User: The target is D-alanyl carrier protein from Paenibacillus: MESKVKVKTFLSRFYRKREIQDDEDIFELGFANSLFAMQMVMFLEKEFNIRIETQDMDLSNFRTLNKINELIERKTA

The starting nanobody, with both chains numbered sequentially, is: QLQLVESGGGLVQAGGSMRLSCAASRNTDDYHMGWHRQAPGKQRELVAKIVAIFTEYADSVKGRFTISRDNTKNTVYLQMNSLKVEDTAVYYCAAQESFYSPPYWGQGTQVTVSS

Predicted starting complex, target first:
């Protein structure tokens, strides 16, 4: 199963207007705060059995589905 | 409206440390918070940004500066270590409702690094 599909499903719980595009900036959609961010990190760790560490907490890793997928791949290798 | 007040600036020797604070008039968890700086004769530049729990830094300060926030105090901090003369500038706190929204700015605080 493609990791983007799982992440899109998670995001749909927070953004219901339409499907989020792969290169769309998630933090421009108006729902992203500290609670959402913590829930997203927890989801990623559990769903993909990865550990997101302090050095991974760069904004650029989380802005889009493409960047999140790249992070998942890097942390599961 | 949202008001931002910077503090903590002053004179420090090169190699030293200083912490800047930005007190906000209300909770800013939903804002993109950042520090910018402007040296004399130069353009204002982004130094550090925090969005939710994620951070971003200018290459020139990466590894030396740390942005953080305390939502219980509505305050954002900039810890500046290993200061260089070229870090001398007026430092401004900024808050944006989104990445492309115009920022709310503080009045700035002067940081002067002497050799």
């Amino acid at each position: 199963m493609e990791s983007k599909v799982k992440v899109k499903t998670f995001l749909s719980r927070f953004y219901r207007k339409r499907e989020i595009q792969d290169d769309e900036d998630i933090f421009e959609l108006g729902f992203a705060n500290s609670l959402f961010a913590m829930q997203m990190v927890m989801f990623l760790e559990k769903e993909f059995n990865i550990r997101i560490e302090t050095q991974d907490m760069d904004l650029s890793n989380f802005r889009t589905l493409n960047k999140i997928n790249e992070l998942i791949e890097r942390k599961t290798a | 409206q949202l008001q931002l007040v910077e503090s903590g600036g002053g004179l420090v020797q090169a190699g030293g440390s200083m912490r800047l604070s930005c007190a906000a008039s209300r909770n800013t968890d939903d804002y993109h918070m950042g520090w910018h700086r402007q040296a004399p004769g130069k353009q204002r530049e982004l130094v550090a940004k925090i969005v939710a729990i994620f951070t971003e830094y200018a290459d020139s300060v990466k590894g030396r500066f740390t942005i953080s926030r305390d939502n219980t105090k509505n305050t954002v901090y900039l810890q500046m270590n290993s200061l260089k003369v070229e870090d001398t500038a007026v430092y401004y706190c900024a808050a944006q409702e989104s990445f492309y929204s115009p920022p709310y700015w503080g009045q700035g605080t002067q940081v002067t690094v002497s050799s």

Model: All structures and binding effects here are computed predictions, not experimental measurements.

User: What happens when the binder changes Ala52 to Gln and Thr55 to Val?

Model: The pair is expected to hurt badly. In CDR2, Ala52 rests against target Asn33, and Thr55 forms backbone hydrogen bonds with target Met57 and Leu59. The variant cannot be placed reliably. Glutamine may crowd the interface, or valine may disturb the backbone pairing.

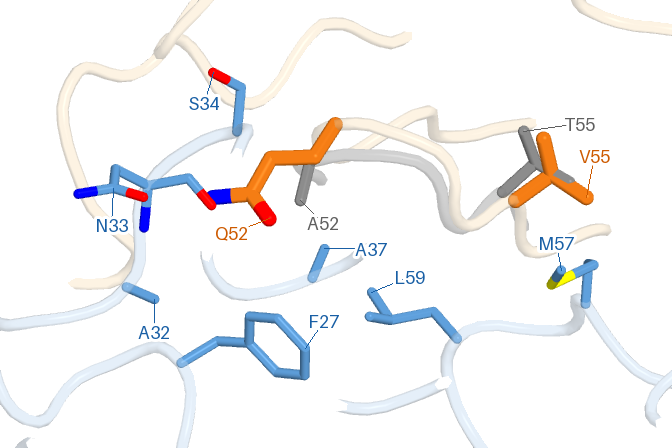
Ala52 to Gln and Thr55 to Val, old side chains gray and new orange, with target residues including Asn33, Met57 and Leu59 in blue. Only one of the repeated predictions is pictured each time, with dashes for its possible hydrogen bonds; the text counts only contacts that most of the models share.

User: What about Val51 to Ala with Ala52 to Arg?

Model: This greatly underperforms the starting design in silico, with no dependable binding geometry. Val51 packs against target Phe27 and Leu59, so alanine probably gives up hydrophobic contact, while arginine may be too long beside target Asn33.

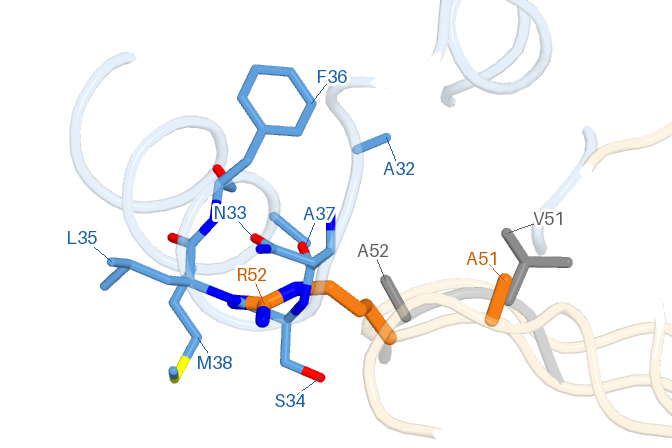
Val51 to Ala and Ala52 to Arg, overlaid on the earlier pose near target Ala32, Asn33 and Ser34.

User: And Asp29 to Thr with Lys49 to Phe?

Model: These are computed to be strongly unfavorable, and the docking becomes uncertain. Asp29, in CDR1, hydrogen-bonds to both the backbone and side chain of target Ser34, which threonine may not reproduce. Lys49, in CDR2, only grazes target Leu59, though its replacement could also matter.

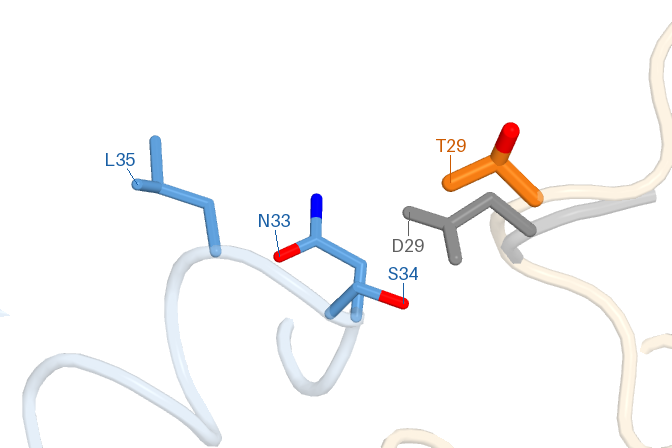
Asp29 to Thr, overlaid on the earlier pose beside target Asn33, Ser34 and Leu35.

User: How do Ala52 to Ser and Ser98 to Tyr fare?

Model: They underperform in silico, though less severely. Serine adds a hydroxyl beside target Asn33, and tyrosine puts a large ring where Ser98, in CDR3, hydrogen-bonds to target Glu28. Without a trustworthy pose, the cause stays open.

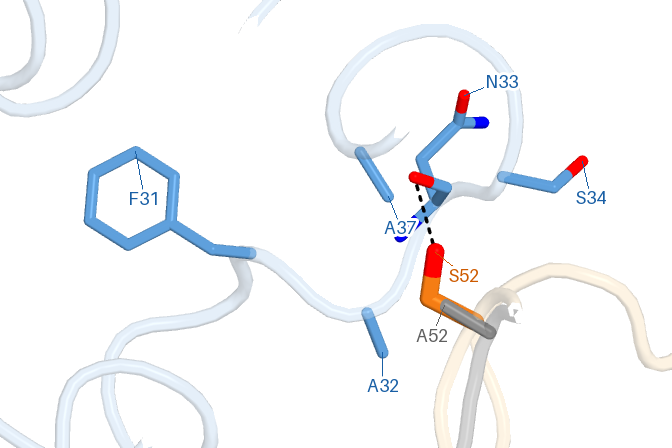
Ala52 to Ser near target Ala32, Asn33 and Ser34.

User: What of Asp29 to Gly with Ile53 to Leu?

Model: This trial is expected to hurt greatly, and its new contacts are unresolved. Ile53 lies against target Ser34, Ala37, Met38 and Met57. Leucine keeps that hydrophobic character, so the likelier cause is losing the carboxylate that holds target Ser34.

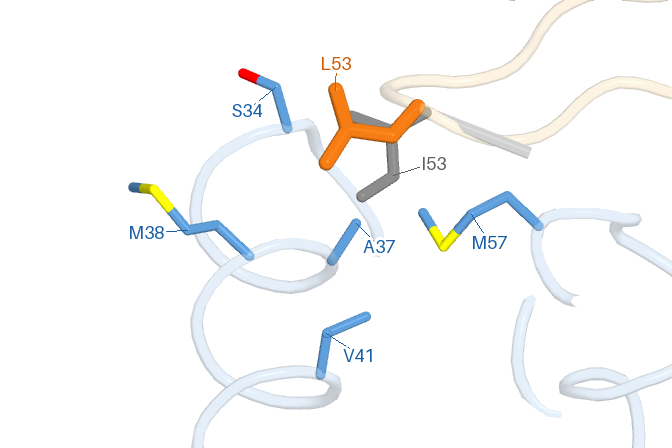
Ile53 to Leu among target Ser34, Ala37, Met38 and Met57.

User: And Asp29 to Tyr with Ile53 to Met?

Model: The result is computed to be highly unfavorable, with no settled pose. Tyrosine probably cannot copy aspartate's compact bonding to target Ser34, and flexible methionine may fit the neighboring helix less snugly.

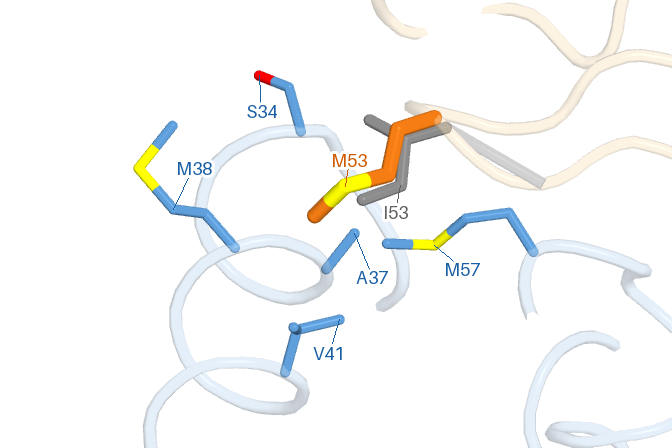
Ile53 to Met beside target Ala37, Met38 and Met57.

User: What do Val51 to Leu and Ser98 to Trp do?

Model: They underperform by a wide margin in silico. Both add bulk, one against target Phe27 and Leu59, the other at the hydrogen bond to target Glu28. Crowding is plausible, but no reliable structure confirms it.

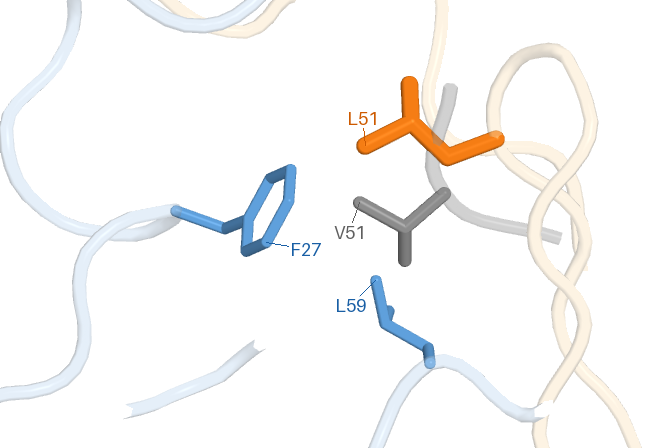
Val51 to Leu beside target Phe27 and Leu59.

User: How about Ile53 to Thr with Phe54 to Ser?

Model: That is expected to hurt severely, leaving the binder without a clear placement. Phe54 sits in a hydrophobic pocket formed by target Phe27, Ala37, Met40, Val41, Met57, Leu59 and Phe62, with Ile53 alongside. Smaller, polar side chains probably leave this surface poorly filled.

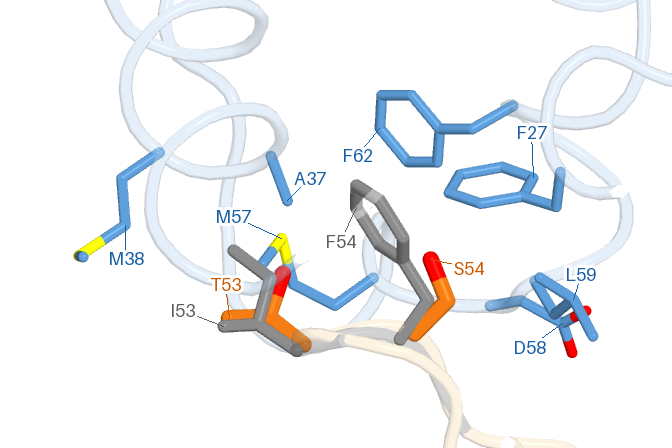
Ile53 to Thr and Phe54 to Ser, overlaid on the earlier pose near target Phe27, Ala37, Met57 and Phe62.

User: What about Phe99 to Arg with Pro103 to Tyr?

Model: This CDR3 pair far outperforms the starting design in silico and becomes the incumbent. Phe99 lies against target Glu28 and Arg63. Arginine keeps the backbone hydrogen bond to Glu28 and adds a salt bridge to target Asp25, despite sitting against the like-charged Arg63. Binder Glu56 also gains a salt bridge to that target arginine. Position 103 makes no steady contact before or after, so charge pairing is the likely explanation, although the trial does not separate the two changes.

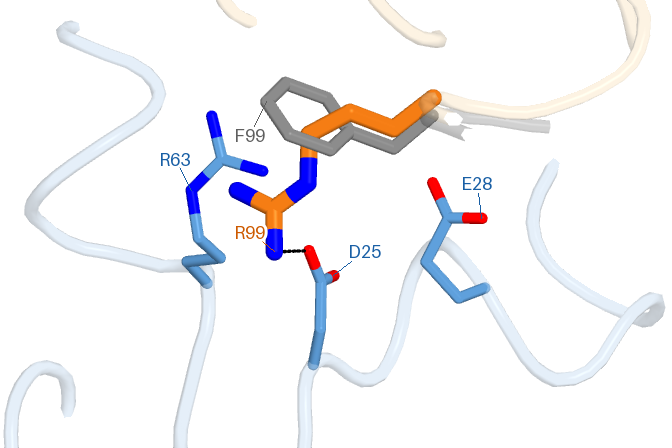
Phe99 to Arg with target Asp25, Glu28 and Arg63.

User: And Ile53 to Leu with Ser98 to Gly?

Model: Together they are expected to help, and both join the incumbent. Leu53 keeps contact with target Ser34, Ala37 and Met38 but not Met57. Ser98 by now only brushes target Glu28, as does glycine. Binder Asp29 gains packing against target Asn33, and binder Arg99 against Glu28, so the loops may settle better. Neither change earns the credit alone.

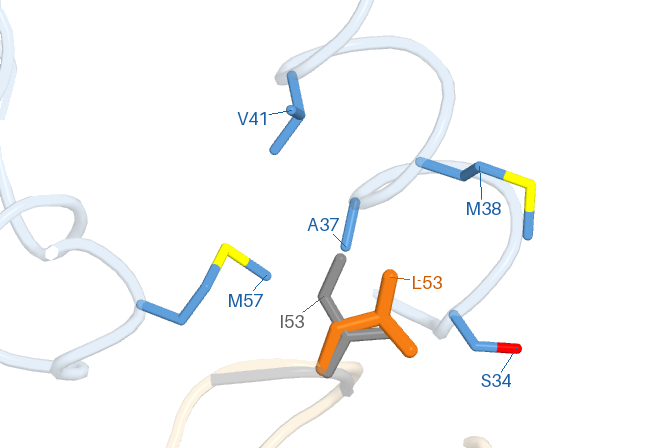
Ile53 to Leu near target Ser34, Ala37, Met38 and Met57.

User: What happens with Val51 to Tyr and Phe54 to Val?

Model: The variant heavily underperforms the incumbent in silico and has no credible pose. Valine probably underfills the Phe54 pocket, while tyrosine may be too large against target Phe27 and Leu59.

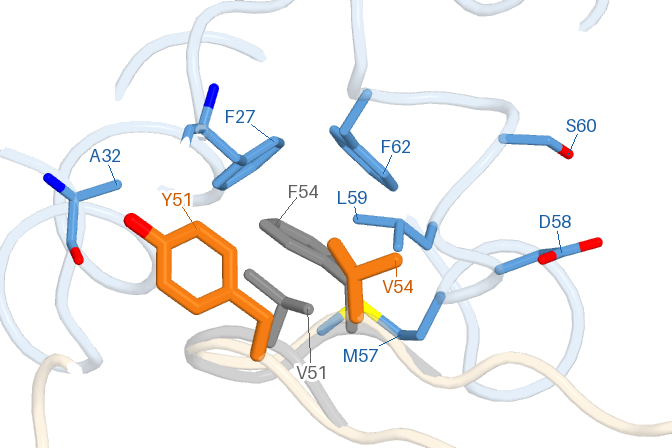
Val51 to Tyr and Phe54 to Val, overlaid on the earlier pose near target Phe27, Leu59 and Phe62.

User: And Asp29 to Tyr with Phe54 to Ile?

Model: These are computed to be very unfavorable, and the new contacts are uncertain. The carboxylate that bonds to target Ser34 is gone, and isoleucine, though hydrophobic, may not fill the pocket as a flat ring does.

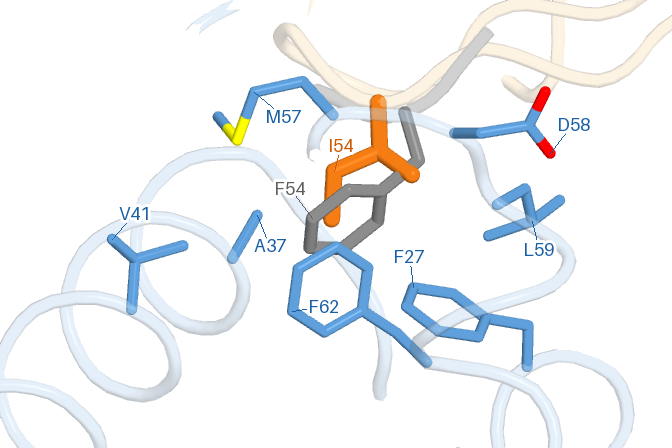
Phe54 to Ile among target Phe27, Val41, Met57 and Phe62.

User: How do Ala52 to Thr and Tyr100 to Arg compare?

Model: They are computed to be about neutral, so the incumbent stays. Thr52 keeps target Asn33 and also reaches Phe27 and Ala32. In CDR3, Tyr100 skims target Glu28, whereas Arg100 has no steady partner. Binder Arg99 gains a salt bridge to Glu28 but stops packing against target Arg63. Binder Leu53 trades target Ser34 for Met57, and framework Asn71 loses its hydrogen bond to that serine. Gains and losses may cancel.

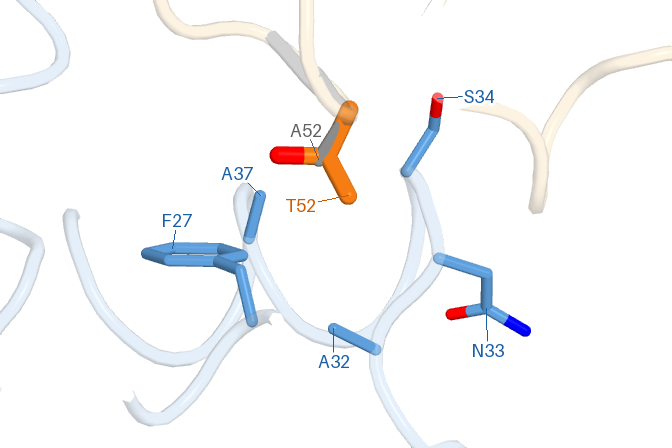
Ala52 to Thr beside target Phe27, Ala32 and Asn33.

User: What about Asp29 to Asn with Leu53 to Gly?

Model: A large unfavorable effect is computed. Asn29 holds target Ser34 only backbone to backbone, and Gly53 scarcely meets the helix that leucine covers. Binder Ala52 shifts from target Asn33 to Phe27, Ala32 and Phe36. Binder Phe54 loses target Val41, and binder Glu56 loses its salt bridge, suggesting a wider loosening.

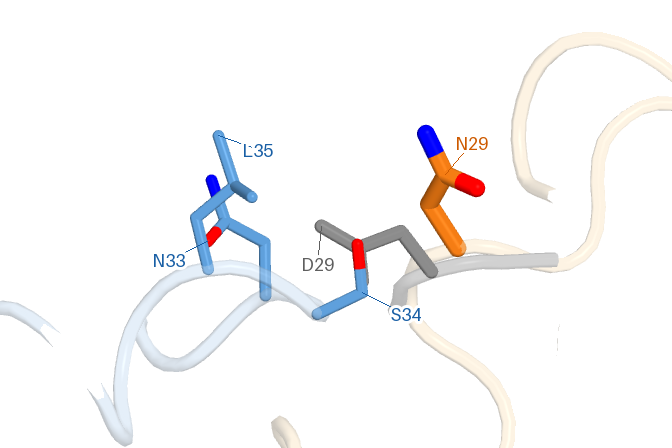
Asp29 to Asn with target Asn33, Ser34 and Leu35.

User: And Asp29 to Asn with Phe54 to Tyr?

Model: Although conservative, the pair is expected to hurt greatly, and no reliable complex emerges. Asparagine may weaken the bonds to target Ser34, while tyrosine would bring a hydroxyl into a hydrophobic pocket.

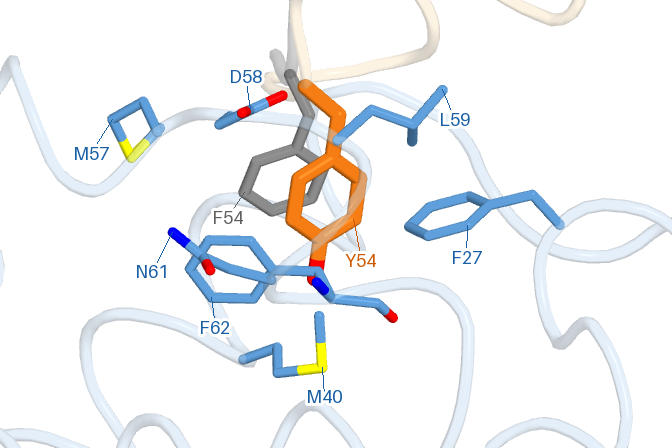
Phe54 to Tyr, overlaid on the earlier pose near target Phe27, Met40 and Phe62.

User: What of Phe54 to Glu with Arg99 to Asn?

Model: In silico this sharply underperforms the incumbent, with no dependable placement. Glutamate would bury a charge in the pocket, and neutral asparagine cannot keep the salt bridge to target Asp25.

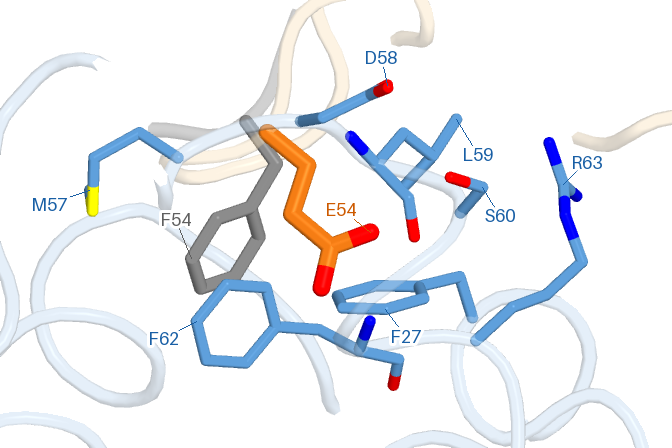
Phe54 to Glu, overlaid on the earlier pose near target Phe27, Leu59 and Phe62.

User: Which design is best overall?

Model: The incumbent, carrying Ile53 to Leu, Ser98 to Gly, Phe99 to Arg and Pro103 to Tyr, far outperforms the start in silico and has a confidently predicted interface. Its sequence is: QLQLVESGGGLVQAGGSMRLSCAASRNTDDYHMGWHRQAPGKQRELVAKIVALFTEYADSVKGRFTISRDNTKNTVYLQMNSLKVEDTAVYYCAAQEGRYSPYYWGQGTQVTVSS

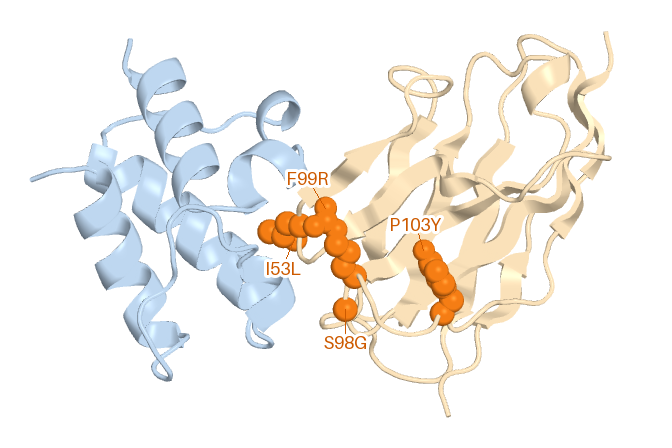
The final complex, target pale blue and binder pale orange, with side chains that differ from the start as orange spheres.

User: What does this target want from a binder?

Model: The predictions favor a hydrophobic CDR2, with Phe54 in the pocket, leucine at 53, compact valine at 51 and a small residue at 52, while Thr55 pairs with the target's backbone. Around this core they favor binder Asp29 bonding to target Ser34, and binder Arg99 and Glu56 pairing with target Asp25 and Arg63, respectively. Every trial combines two changes, so single-position lessons are inferences. Still, the predictions argue against replacing the binder's Asp29 or Phe54, resizing Val51, stripping the side chain from 53, or putting bulky residues at 52 or 98.